Designing a minibinder against archaeal Gar1

The target was Gar1, an archaeal protein of the H/ACA RNA-protein complex, which converts uridine in RNA to pseudouridine. The sequence used may represent a single domain.

Target sequence: MLVLGKVIRVTREGRLIVKARAVPKLGADVYDSAANLVGLVYDIIGPVSSPYVVVKVTSPRIRKPHYLLNRLLYATEVARRLRGVRR

The binder was a 78-residue miniprotein with this starting sequence: SEEERRKKREVAEKVKEKLEEKGKYEVTAFVKKKFLEITVKKKGEKHPINIIINGGPWFSDPEAADDLYEIIEFIVNQ

Predicted structure:
């Protein structure tokens, strides 16, 4: 697994912003340090020299994603294709 | 396609408008085939910050501009 970095913000829509230590593939599954599924890599945004990973929370077990603030996240090195996403 | 480019432009213009309403940014958006580039210059600073949005599903939902705006403003103030 690839170490993404720490969660530095949870957006109003409940997405996680990670300051990237490594750049994942779009659509890769994302896990916490206990190997629990969190979601998927939704986008990579920011300056080329300092990218951020946007994680969409997909796990139904996560009710309040704010508990993930300052926690390390991990991504698979193989991406699943992104399907059309509805809000 | 032209529809996808139009949607990108709509989201880009909304994000630009929201950032500029703060009164402390100068913003330019460049709509590209595979990504959106938003350049943000904070008033009083010398160098703009170039933000690449790599495409994601943002552009299929124009309501996503509020989410992008939040993320971009957060990033440029780091």
């Amino acid at each position: 697994m690839l170490v993404l970095g720490k969660v530095i913000r949870v957006t109003r829509e409940g997405r996680l912003i990670v300051k990237a230590r490594a750049v994942p593939k779009l659509g890769a599954d994302v896990y916490d340090s206990a190997a629990n599924l969190v979601g998927l890599v939704y986008d990579i945004i920011g300056p080329v020299s300092s990218p951020y990973v946007v994680v969409k929370v997909t796990s139904p077990r996560i009710r309040k994603p704010h508990y993930l603030l300052n926690r390390l996240l991990y991504a698979t090195e193989v991406a699943r294709r992104l399907r059309g996403v509805r809000r | 396609s032209e529809e996808e480019r139009r949607k990108k432009r709509e989201v880009a213009e909304k994000v630009k408008e929201k950032l500029e309403e703060k009164g402390k940014y100068e913003v330019t958006a460049f709509v590209k085939k595979k990504f959106l580039e938003i350049t943000v210059k904070k008033k009083g600073e010398k160098h703009p910050i170039n933000i690449i949005i790599n495409g994601g599903p943002w552009f299929s939902d124009p309501e996503a501009a509020d989410d992008l705006y939040e993320i971009i403003e957060f990033i440029v103030n780091q």

The site on Gar1 comprised strand residues, including Ile8 to Thr11, Arg15, Ile17, Tyr42 to Ile45, Tyr52 and Val54, and loop residues such as Arg12, Glu13, Gly46, Pro47, Val85 and Arg87. Every structure and outcome described here came from a model's prediction, and none from an experiment. Each variant was built on and compared with the reference, meaning the best design up to that point. All swaps were in the binder.

Variant 1. With I51A, in the third strand, the design was expected to be a much weaker binder. Ile51 had rested against Gar1's Ile45, Gly46 and Pro47, whereas alanine only grazed Ile45 and Gly46. The backbone hydrogen bond from binder residue 52 to Gly46 also disappeared. The larger side chain probably both covered this nonpolar patch and held the strand in place. The swap was dropped.

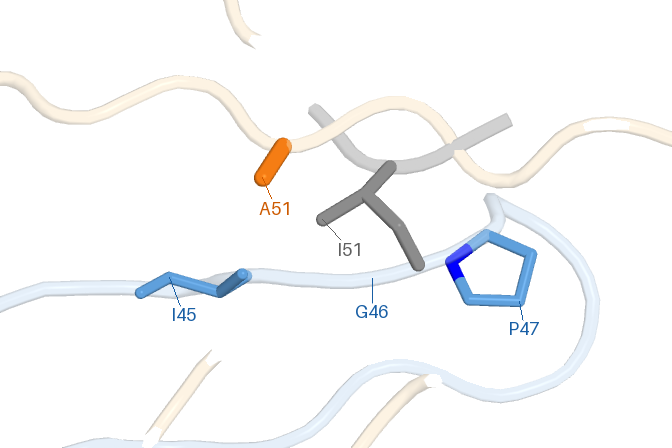
I51A beside target Ile45, Gly46 and Pro47, with the old side chain gray, the new one orange and target residues blue. Dashes in these pictures mark polar contacts in a single prediction; the text follows the consensus of the predictions, so the two can differ.

Variant 2. F74V, in the third helix, left the expected binding about the same. Phenylalanine had lain against the target's Ile8 and Arg9, while valine met Arg9 and Ile17. Binder Glu70 lost its salt bridge to Arg9, but Gln78 picked up target Ile8 and Tyr52, perhaps compensating. An aromatic ring seemed dispensable here, though the reference was not replaced.

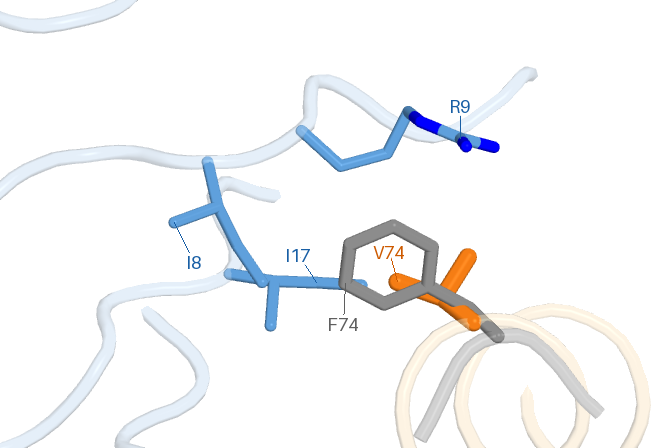
F74V with target Ile8, Arg9 and Ile17.

Variant 3. A weaker binder was expected from I52S, in the third strand. Serine retained the main-chain hydrogen bond to target Gly46, although neighboring Ile51 lost touch with Pro47. Isoleucine favors strand geometry more than serine does, so it may have helped by shaping the binder itself. Ile52 stayed.

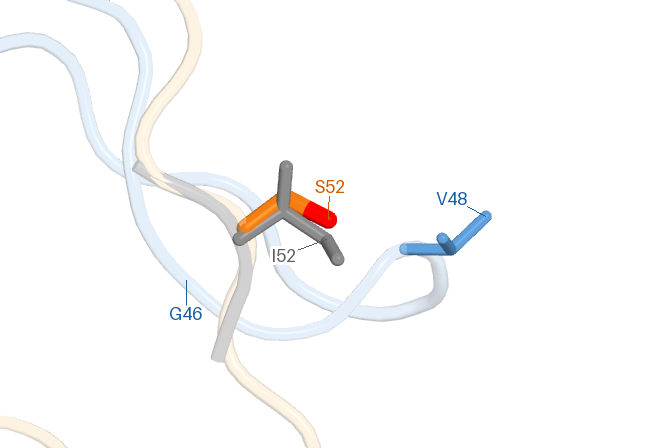
I52S with target Gly46 and Val48.

Variant 4. The combination of G56P in the second helix, E63R in the following loop and D66A in the third helix was expected to bind about as well as the reference. Arg63 formed a new salt bridge with target Glu13, residue 66 gave up a faint contact with Arg12, and residue 56 had no lasting contact in either form. The added charge pair brought no net gain in this company, and all three swaps were left behind.

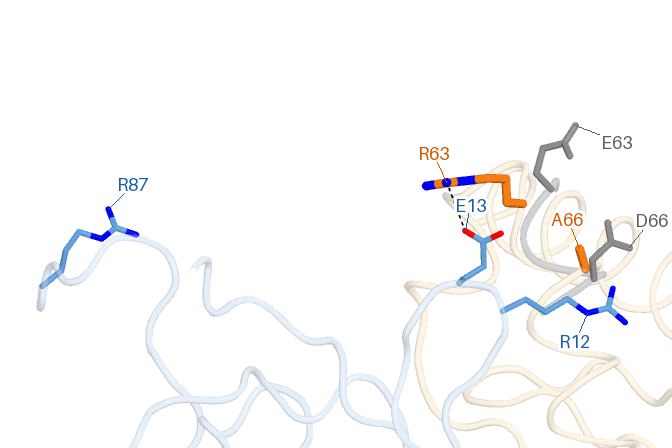
E63R and D66A with target Arg12, Glu13 and Arg87.

Variant 5. I75N, in the third helix, gave what was expected to be a far weaker binder. Isoleucine had nestled against Gar1's Ile45 and Tyr52, but asparagine kept only Tyr52. A polar amide is costly to bury without hydrogen-bond partners, which probably made it a poor match for this greasy surface. The reference kept Ile75.

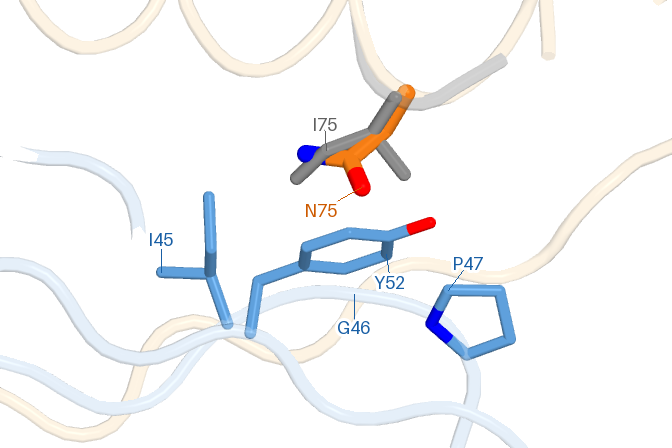
I75N with target Ile45, Gly46, Pro47 and Tyr52.

Variant 6. Shortening an acid in the third helix, E70D, was expected to make a weaker binder. Glutamate had formed a salt bridge with target Arg9, leaned on Thr11 and hydrogen-bonded to the backbone of Arg12. Aspartate traded these for a salt bridge to Arg12, and binder Ile71 lost target Val54. Keeping the negative charge was apparently not enough, and the swap was discarded.

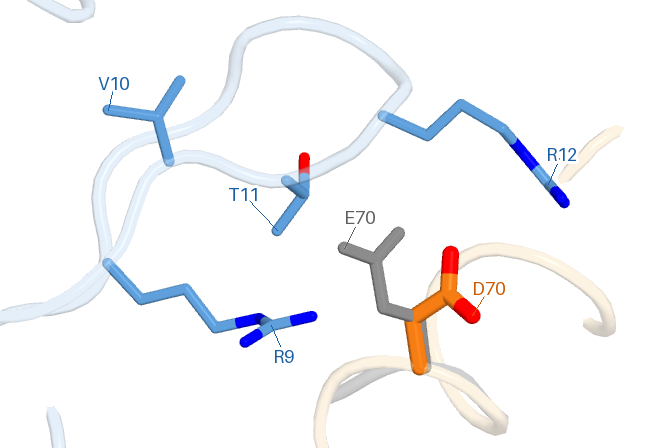
E70D with target Arg9, Val10, Thr11 and Arg12.

Variant 7. I51P and I52L in the third strand, together with P57E in the second helix, were expected to yield a much weaker binder. Residues 51 and 52 now only brushed target Gly46 and Pro47, and the backbone bond to Gly46 was gone. Glu57 lost proline's close fit against Tyr42 and Val85, while binder Asn54 and Trp58 lost hydrogen bonds to Asp43. Proline often disrupts strands and was a plausible cause, but no swap was isolated. None was kept.

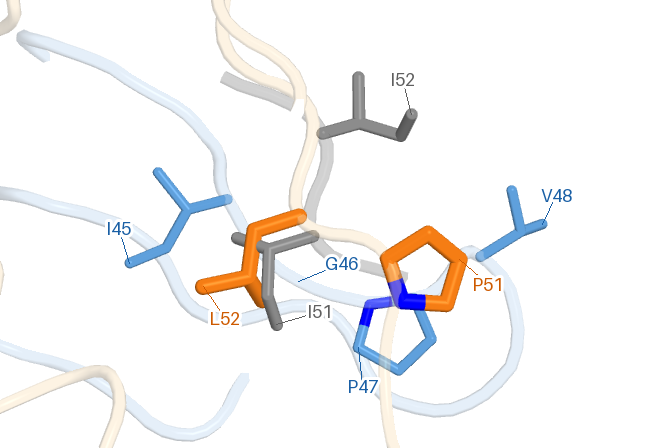
I51P and I52L with target Ile45, Gly46, Pro47 and Val48.

Variant 8. For W58F, in the second helix, expected binding was essentially unchanged. Tryptophan had touched the target's Arg15, Tyr42, Asp43 and Val54 and donated a hydrogen bond to Asp43. Phenylalanine lost that bond and Arg15 but reached Ile45, and the backbone of binder Gly56 now bonded to Asp43. Aromatic bulk seemed to matter more than the indole nitrogen. Trp58 remained.

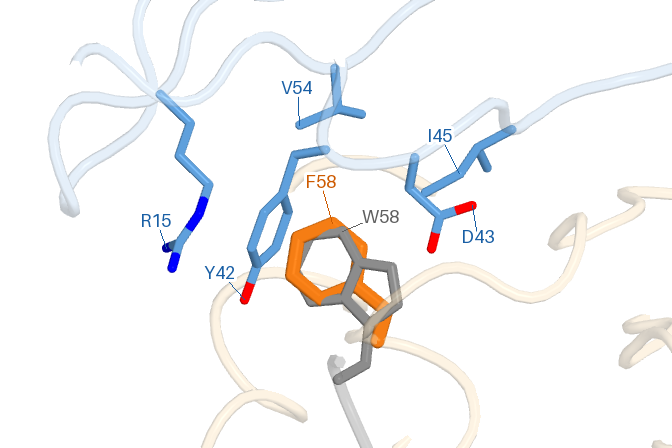
W58F with target Arg15, Tyr42, Asp43, Ile45 and Val54.

Variant 9. With P57D and S60K in the second helix and D61N just after it, the design was expected to be a stronger binder. Asp57 stayed against target Tyr42 and added a hydrogen bond to it through the backbone, while losing Val85. Asn61 surrendered the salt bridge to Arg87 and only skimmed Arg15, and residue 60 made no persistent contact before or after. Replacing proline frees a backbone NH, which may have helped, but the credit could not be divided. This variant became the reference.

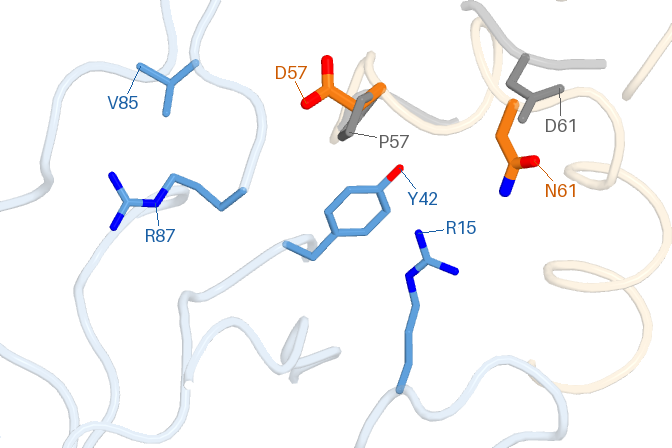
P57D and D61N with target Arg15, Tyr42, Val85 and Arg87.

Variant 10. K60T, in the second helix, was expected to give neither a stronger nor a weaker binder. Neither lysine nor threonine engaged Gar1 consistently, so the positive charge appeared to contribute little. Lys60 was retained.

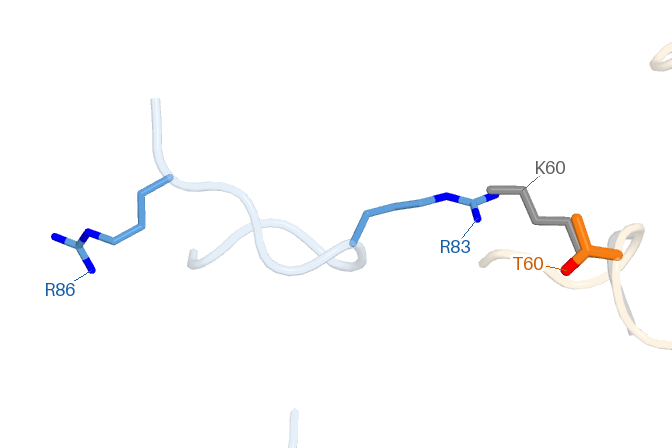
K60T with target Arg83 and Arg86.

Variant 11. D57L, also in the second helix, produced a design expected to be a stronger binder. Aspartate had contacted target Tyr42 and formed the backbone hydrogen bond to it. Leucine lacked that bond in this model but lay against both Tyr42 and Val85. A nonpolar side chain of this length plausibly suited the aromatic ring and the valine better than a charge did. Leu57 entered the reference.

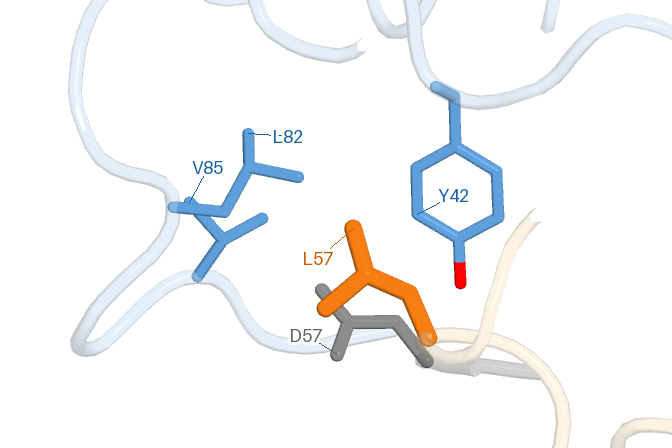
D57L with target Tyr42, Leu82 and Val85.

Variant 12. Three swaps to smaller residues, L57V in the second helix and E70D and I71V in the third, were expected to make a weaker binder. Val57 no longer reached target Val85. Asp70 lost Arg9 and Thr11, keeping only a glancing contact with Arg12, and Val71 held Ile17 and Ile45 but lost Thr11 and Val54. The interface seemed underfilled, although E70D had been unfavorable alone and the valines could not be judged separately. The set was rejected.

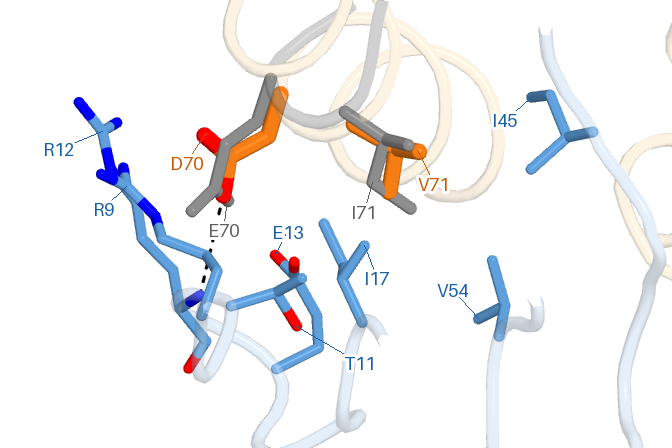
I71V and E70D with target Arg9, Thr11, Arg12, Glu13, Ile17, Ile45 and Val54.

Variant 13. A far weaker binder was expected after F74R, in the third helix. In this reference, phenylalanine covered the target's Ile8, Arg9 and Ile17. Arginine abandoned both isoleucines and set its positive charge close to that of Arg9. Since valine had been tolerated, repulsion and the loss of nonpolar contact were likelier causes than the missing ring. Phe74 stayed.

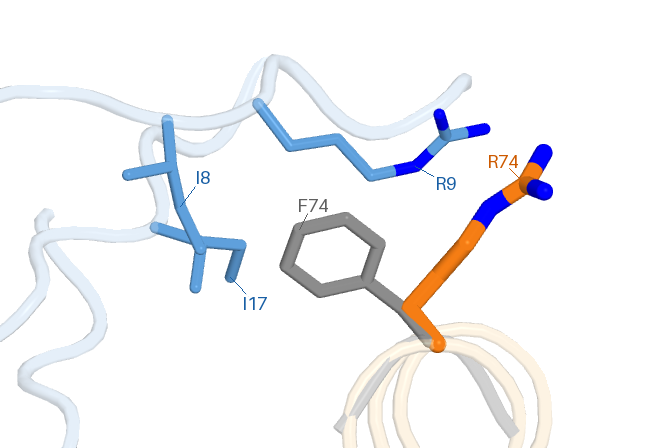
F74R with target Ile8, Arg9 and Ile17.

Variant 14. With K60L, in the second helix, the design was expected to be a weaker binder. Leucine, like lysine, found no regular partner on Gar1. Elsewhere, target Ile45 lost binder Ile51 and Ile71 and gained Trp58, hinting at a shifted fit, but the contacts did not explain why this swap would cause one. It was not adopted.

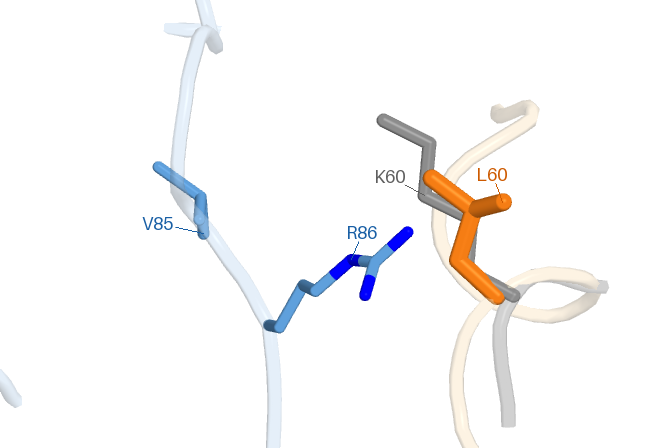
K60L with target Val85 and Arg86.

Variant 15. Lengthening an acid in the third helix, D67E, was expected to give a stronger binder. Both aspartate and glutamate formed a salt bridge with target Arg15 and touched Glu13, although glutamate brought its charge near the like charge of Glu13. Binder Asn61 gained a hydrogen bond to Tyr42. The extra methylene may have allowed a more comfortable salt bridge, and glutamate also suits a helix better than aspartate. This design became the reference.

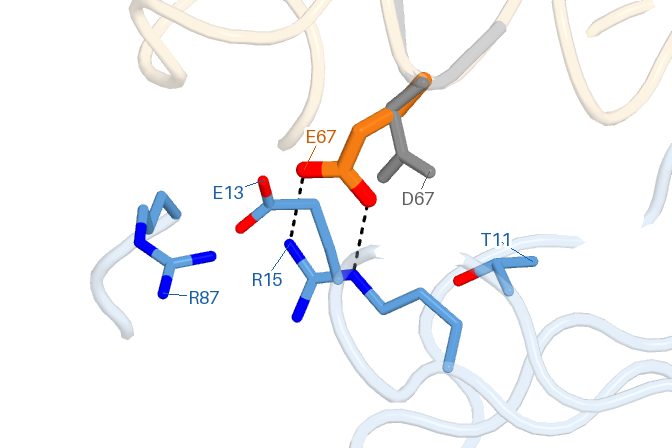
D67E with target Thr11, Glu13, Arg15 and Arg87.

Variant 16. E67P, at the same helical position, was expected to result in a much weaker binder. Proline still touched target Glu13 but could not form the salt bridge to Arg15. The hydrogen bonds that binder Leu57 and Asn61 made to Tyr42 in this reference vanished too. Losing the acid and constraining the helix backbone may both have contributed. Glu67 was kept.

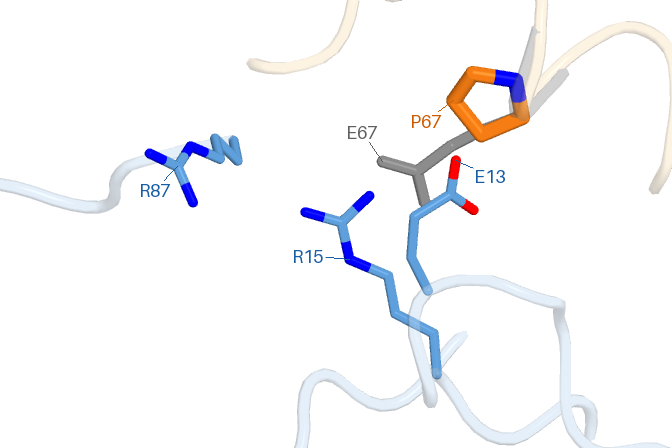
E67P with target Glu13, Arg15 and Arg87.

Variant 17. The third-strand swap I51N was expected to make the design a weaker binder. Asparagine contacted only target Gly46, where isoleucine had also covered Ile45 and Pro47, and the hydrogen bonds to Tyr42 were again lost. Taken with the alanine result, this suggested that the position needed both bulk and nonpolar character. Ile51 remained.

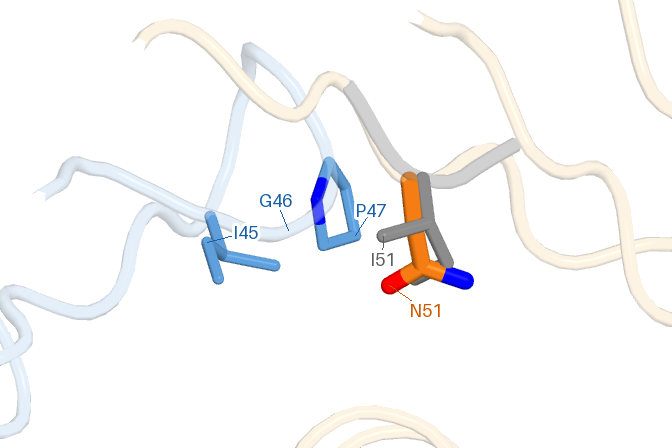
I51N with target Ile45, Gly46 and Pro47.

Variant 18. E70N, in the third helix, was expected to bind about as strongly as the reference. Asparagine lost the salt bridge to target Arg9, the Thr11 contact and the bond to the Arg12 backbone, making only slight contact with Arg12. Binder Ile71 again lost Val54. Glutamate's contacts therefore seemed dispensable here, and their loss did not readily explain why aspartate had fared worse in an earlier reference. Glu70 was retained.

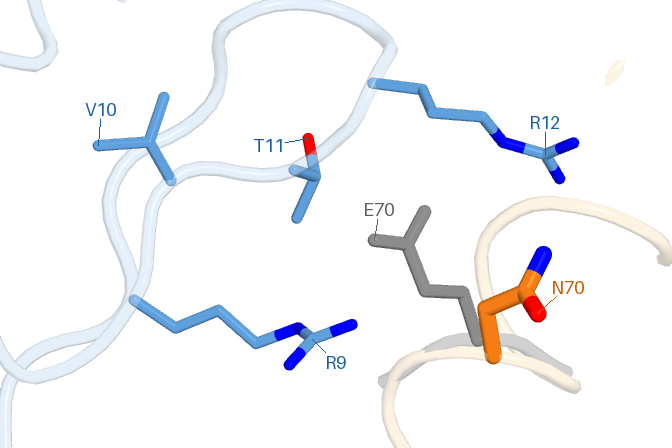
E70N with target Arg9, Val10, Thr11 and Arg12.

The best design overall was variant 15, which differed from the start by P57L, S60K, D61N and D67E. It was expected to be a much stronger binder than the starting design, and its interface was predicted with confidence.

Final sequence: SEEERRKKREVAEKVKEKLEEKGKYEVTAFVKKKFLEITVKKKGEKHPINIIINGGLWFKNPEAADELYEIIEFIVNQ

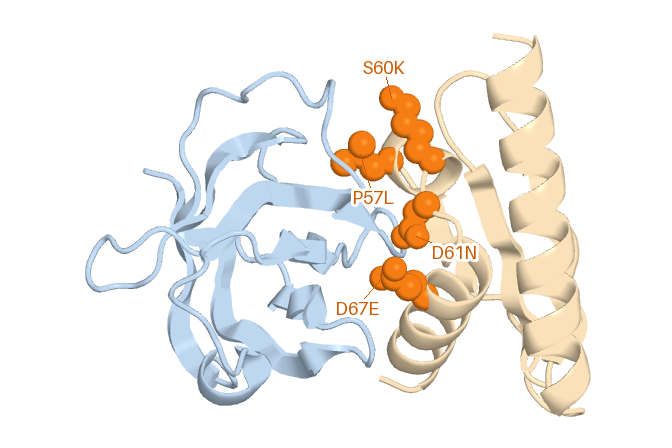
The whole final complex, with the target pale blue, the binder pale orange and side chains that differ from the start as orange spheres.

The predictions favored a nonpolar core around Gar1's Ile45, supplied by binder isoleucines 51, 53, 71 and 75, beside backbone hydrogen bonds from binder residues 52 and 54 to target Gly46 and Ile44. Isoleucine was also preferred to serine at 52. Position 74 accepted phenylalanine or valine, and position 58 accepted tryptophan or phenylalanine. Toward the edges, the predictions favored leucine at 57, against target Tyr42, Leu82 and Val85, and glutamate at 67, paired with Arg15. Asn61 bonded to Tyr42 but was never tested alone. Position 70 tolerated glutamate or asparagine, and position 60 lysine or threonine.

They disfavored a small or polar residue at 51, a polar one at 75, a positive charge at 74 next to target Arg9, proline at 67, aspartate at 70 and leucine at 60.